A helical minibinder against a bacterial FMN-binding domain

A tyrosine in a loop was the most distinctive residue of the site on this target, a bacterial FMN-binding domain-containing protein. The site also included a second tyrosine and several acidic side chains. The structures and outcomes described here all came from computational prediction, and none was measured at the bench.

Target sequence: MKKLIIAIATLTLGTALMANTTTGSGEGYNGDILVEVTRDGDKITAVEVVDHSDTPGIAKRAISRVTGAIIEAQSTEVDTVAGATYTSEGIIQAVEDALSK

Starting binder, 85 residues: SEEEEREEEEERAFRRAKRAIQRLIIPVLRRIKRAIHAALKSVQGGPPSAEARIIVQIILNAINARIWARIEPRLRRIVRRIFQQ

The binder's first helix faced target E27, E77, D79, E89 and E96, its second lay along target T55, I58, G83 and T85, and both reached the tyrosines, Y29 and Y86. Each trial mutated the best binder so far, called the reference, and was compared with it.

1. R16E and R19D replaced binder arginines that formed salt bridges with target E77 and E89, respectively. Compared with the reference, the variant showed a large loss of predicted affinity. It could not be placed reliably on the target, probably because carboxylates now faced an acidic surface, although the two mutations were not separated.

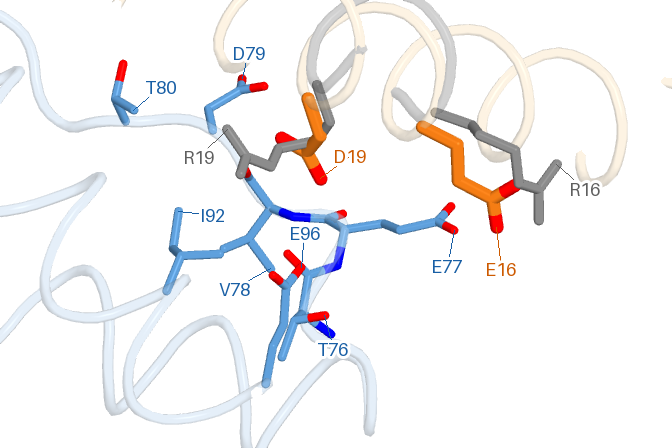
R16E and R19D near target E77, D79 and I92, overlaid on the earlier design's pose, with old side chains gray, new ones orange and target residues blue. The close-ups each come from a single predicted structure, whose polar contacts are dashed; only those that persist from model to model count as bonds in the text.

2. Q22R replaced a glutamine that only grazed target T80, T85 and E89. The predicted verdict was an equivalent binder. The arginine hydrogen-bonded to the backbone of target V78 and paired with E89, but binder R19 switched from E89 to E96 and left I92. Contacts seemed to be redistributed without net benefit.

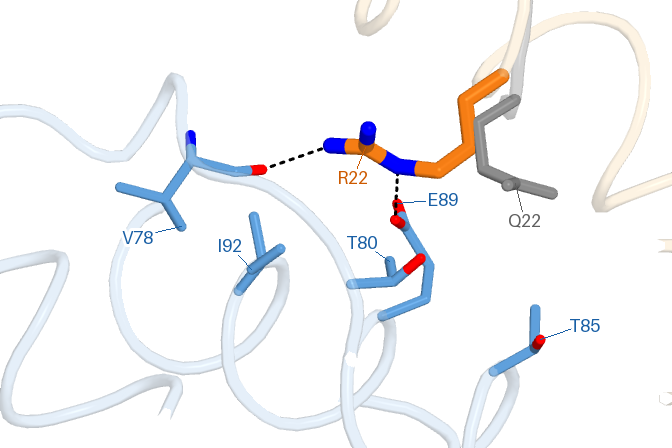
Q22R with target V78, T80 and E89.

3. Q57V and N61H altered the second helix, where Q57 hydrogen-bonded to target T55 and lay against Y29 and I58, and N61 hydrogen-bonded to G83 and T85. As modelled, the pair severely impaired binding. No dependable complex emerged. Both amides may have suited the polar groups opposite, but either mutation could have caused the loss.

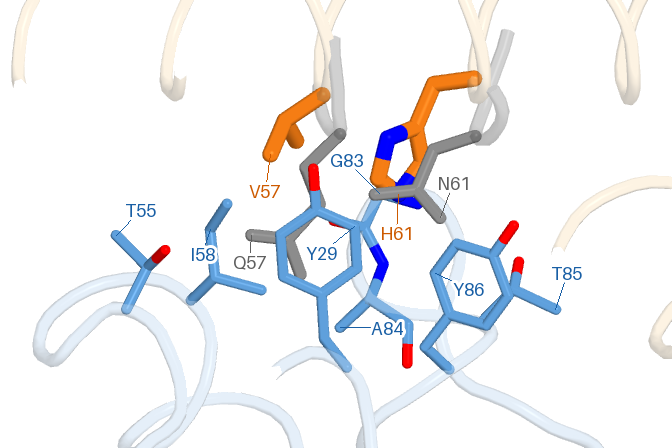
Q57V and N61H with target Y29, T55, G83 and T85.

4. R15E replaced an arginine hydrogen-bonded to the backbone of target E77. The model indicated a much weaker interface. The binder's position became uncertain, plausibly because the new negative charge was repelled by target E77 and D79.

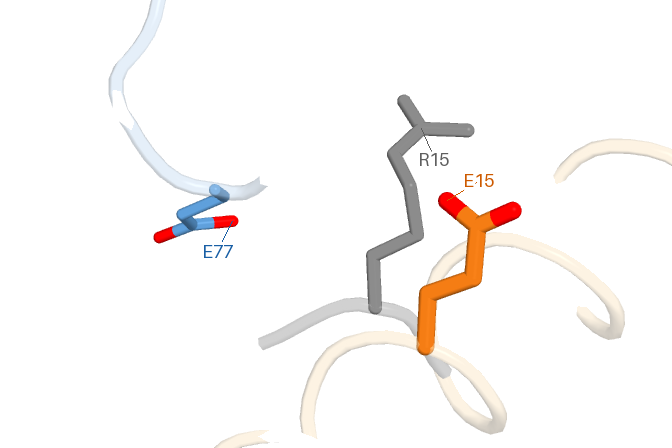
R15E with target E77.

5. R19Q and Q57R changed both helices, where R19 contacted target E77, E89 and I92, and Q57 met Y29, T55 and I58. Predicted binding fell far below the reference. With no reliable arrangement to inspect, a lost salt bridge at position 19 and crowding at 57 both remained possible causes.

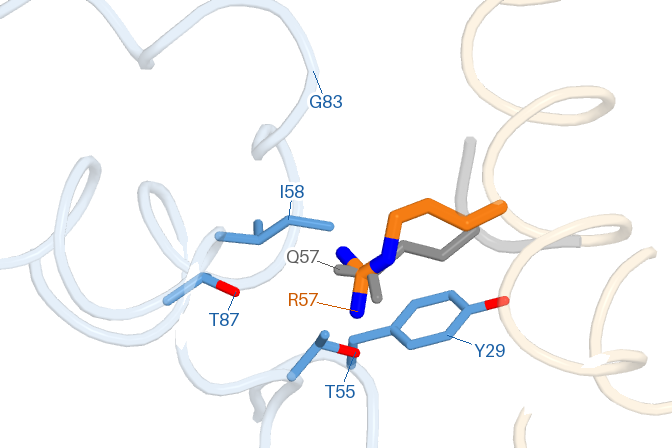
Q57R with target Y29, T55 and I58.

6. H37F replaced a histidine in marginal contact with target Y29. Relative to the reference, predicted affinity rose greatly, and the variant became the new reference. The phenylalanine rested against Y29, while binder I26 and L29 gained contact with target Y86, and R30 hydrogen-bonded to Q93. A nonpolar ring probably covered the tyrosine better and helped to seat the helix.

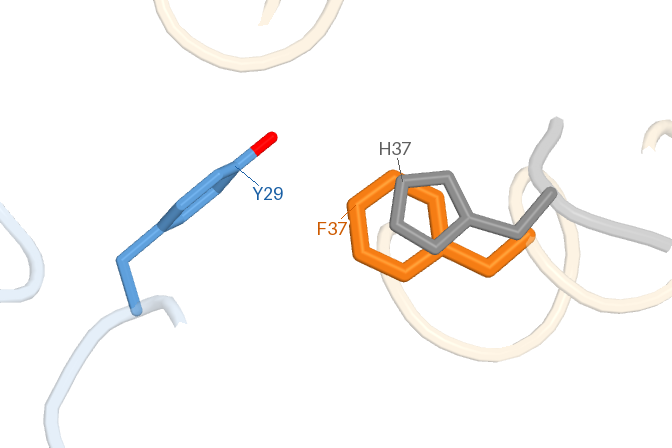
H37F with target Y29.

7. Q57H changed only the glutamine beside target Y29, T55 and I58. The computed verdict was an impaired binder. Histidine kept these contacts, so they did not explain the decline. Elsewhere, the hydrogen bond from binder N61 to target T85 and the contact of I26 with Y86 disappeared, suggesting that the rigid ring disturbed the fit.

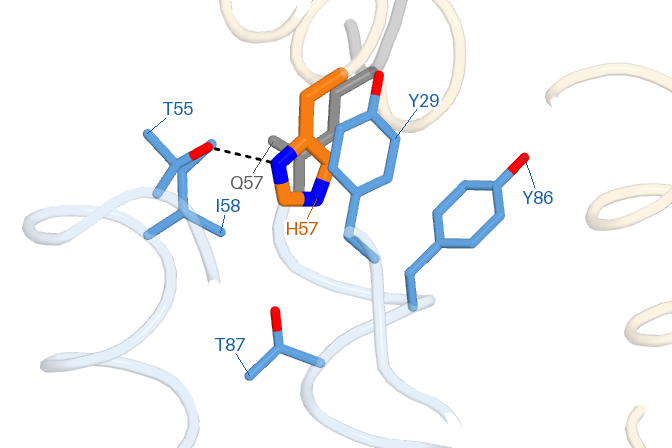
Q57H with target Y29, T55 and I58.

8. R15M replaced an arginine that by then scarcely reached target E77. In the model it enhanced binding, and it was carried forward. Methionine lay against target V78 and D79, while binder K18 and Q22 made new contacts with D79, and R19 with V78. A flexible, uncharged side chain apparently fitted this loop without the repulsion that glutamate would meet.

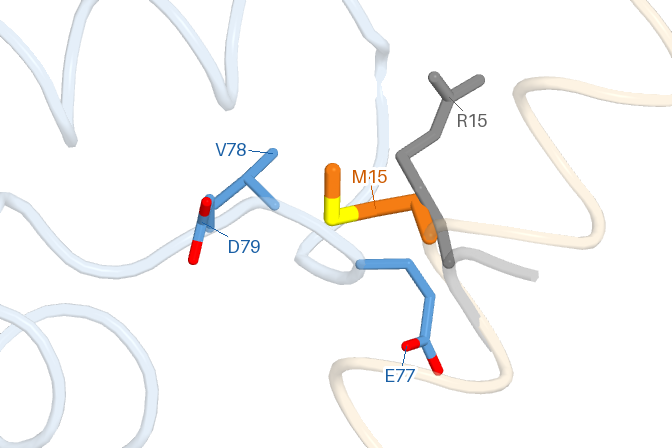
R15M with target E77, V78 and D79.

9. R53K and Q57H were combined, replacing an arginine hydrogen-bonded to target N30 and the glutamine hydrogen-bonded to T55. The model predicted a weaker interface. Both bonds vanished, although the backbone bonds to target Y29 survived and the histidine reached Y86. Its earlier result made Q57H the likelier cause.

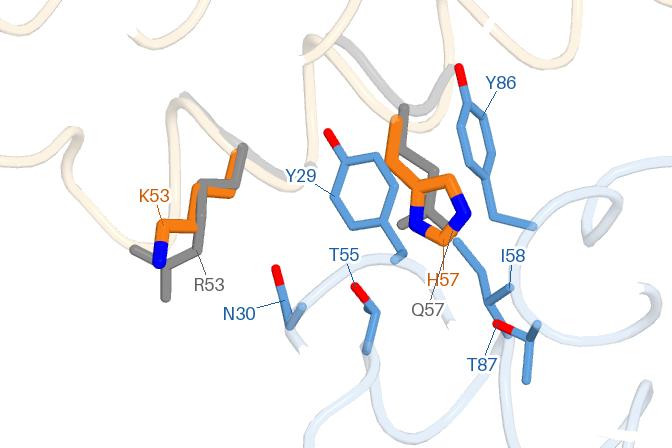
R53K and Q57H with target Y29, N30 and T55.

10. R30F replaced an arginine that paired with target E27, hydrogen-bonded to its backbone and to Q93, and lay against Y86. Predicted binding dropped sharply from the reference. Phenylalanine still touched E27 and Y86 but made none of the polar bonds, which implied that bulk alone was insufficient here.

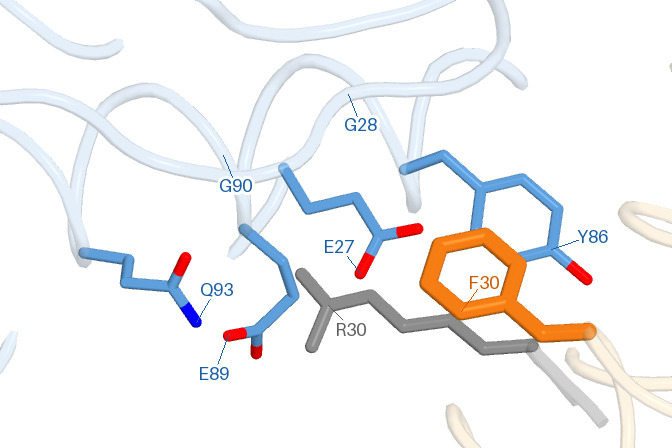
R30F with target E27, Y86 and Q93.

11. K18Q and R23H removed the binder's salt bridges from K18 to target D79 and from R23 to E77 and E96. Against the reference, the variant lost much of its predicted affinity. Glutamine kept a hydrogen bond to D79, while histidine only brushed E89. Reduced charge complementarity was the likely reason, though neither mutation was tested alone.

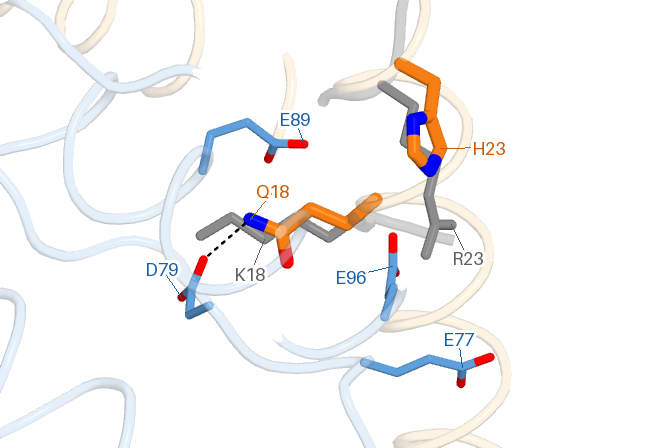
K18Q and R23H with target E77, D79, E89 and E96.

12. R53K alone replaced the arginine bonded to target Y29 and N30. The prediction was of an equivalent binder. Lysine lost the bond to N30 but kept the backbone bond to Y29. The N30 contact therefore seemed dispensable, which further implicated Q57H in trial 9.

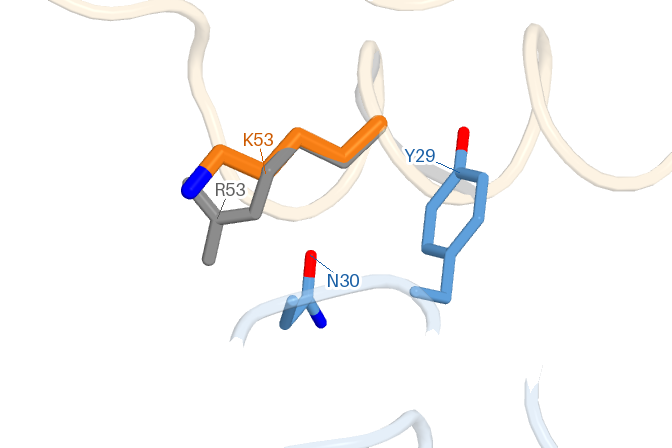
R53K with target Y29 and N30.

13. K33I replaced a lysine that lay against target Y29 and Y86 and hydrogen-bonded to the Y29 backbone. Modelled binding appeared essentially unaffected, and the reference stood. Isoleucine gave up the hydrogen bond but touched both tyrosines, and other contacts shifted in both directions. Nonpolar contact with the rings may have mattered more than charge.

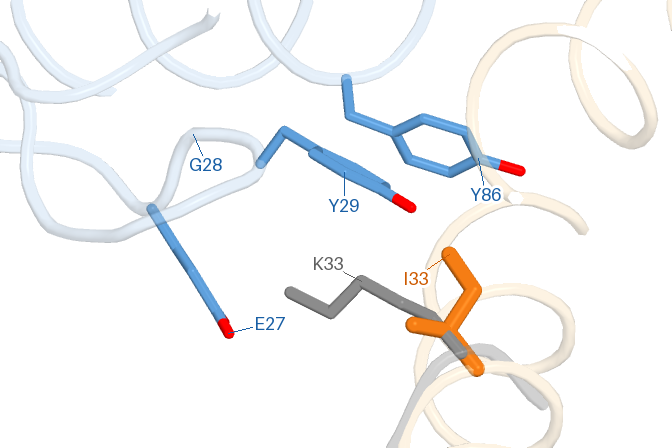
K33I with target Y29 and Y86.

14. I26N and R53S replaced an isoleucine resting against target T85 and E89 and the arginine bonded to Y29 and N30. The model indicated a greatly weakened interface. Asparagine made little contact, serine kept only the backbone bond, and binder M15, K18 and R19 lost some contact with the target's E77–D79 loop. Lost nonpolar packing at position 26 was a plausible cause, but R53S could not be excluded.

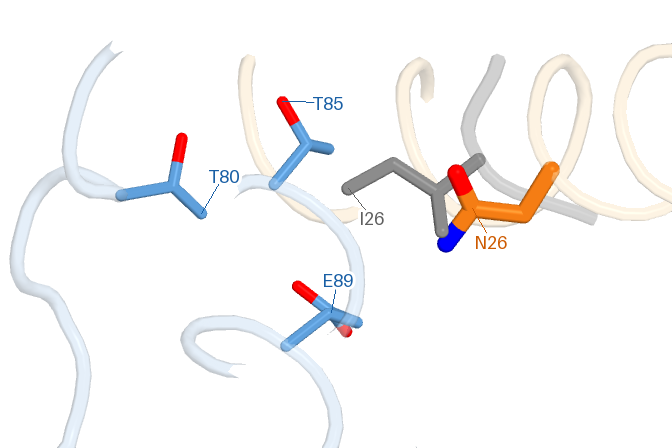
I26N with target T80, T85 and E89.

15. A65D and W68K changed second-helix residues that had no consistent contact with the target. Predicted binding rose above the reference, and both mutations were kept. Aspartate met target A82 and hydrogen-bonded to the G83 backbone, while lysine paired with D79 and hydrogen-bonded to T80. These polar bonds probably extended the interface along the loop, although the credit could not be divided.

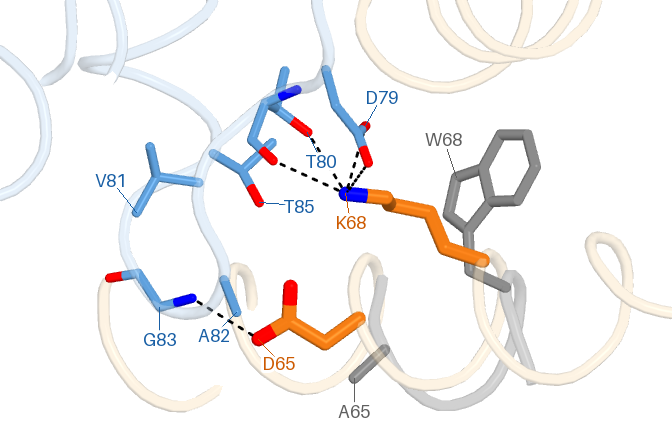
A65D and W68K with target D79, T80, A82 and G83.

16. R16Q and R30E replaced arginines, the first lying against target E77 and the second bonded to E27 and G28. In comparison with the reference, predicted affinity fell steeply. No trustworthy binding mode was found. Repulsion between the new glutamate and target E27 would be consistent with trial 10, but R16Q may also have contributed.

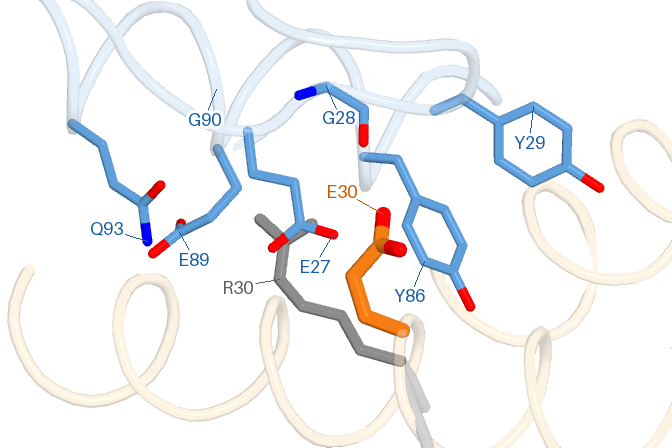
R30E with target E27, G28 and Y86, overlaid on the earlier design's pose.

17. I26M and R70V replaced the isoleucine against target T85 and E89 and an arginine with no stable target contact. The modelled verdict was an equivalent binder, and neither mutation was retained. Methionine kept both contacts and reached Y86, while valine stayed clear of the target. Position 26 thus seemed to tolerate another sizeable nonpolar residue.

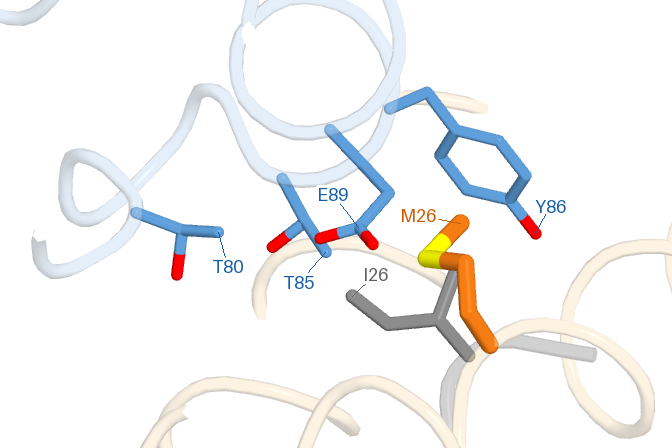
I26M with target T85, Y86 and E89.

The best design was that of trial 15, carrying R15M, H37F, A65D and W68K. Its interface was modelled with confidence, and its predicted binding was far better than that of the starting binder.

Final sequence: SEEEEREEEEERAFMRAKRAIQRLIIPVLRRIKRAIFAALKSVQGGPPSAEARIIVQIILNAINDRIKARIEPRLRRIVRRIFQQ

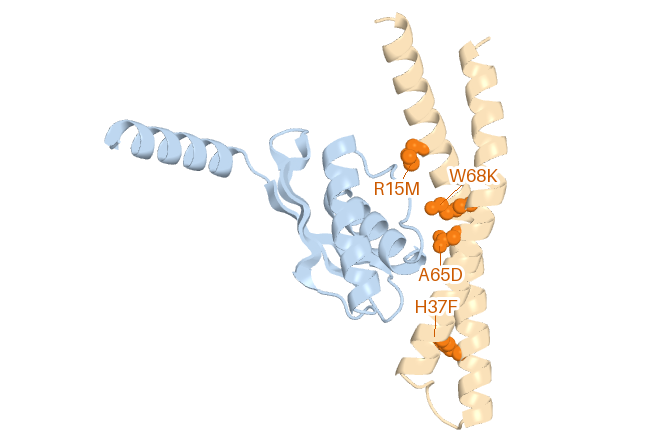
The final complex, with the target pale blue, the binder pale orange and the side chains that differ from the start as orange spheres.

Overall, the predictions favored nonpolar contact with the target's tyrosines and positive charge opposite its acids. Target Y29 was best served by phenylalanine at binder position 37, with lysine or isoleucine at 33. Arginine at binder position 30 suited target E27, methionine at 15 suited V78 and D79, and isoleucine or methionine at 26 suited T85. Binder R16, K18, R19 and R23 appeared worth keeping against the acidic patch, though they were only mutated in pairs. On the second helix, the predictions favored glutamine at 57, arginine or lysine at 53, and D65 together with K68, with less direct support for asparagine at 61. They disfavored acidic residues on the first helix's binding face, phenylalanine at 30, histidine at 57 and, less certainly, a small polar residue at 26.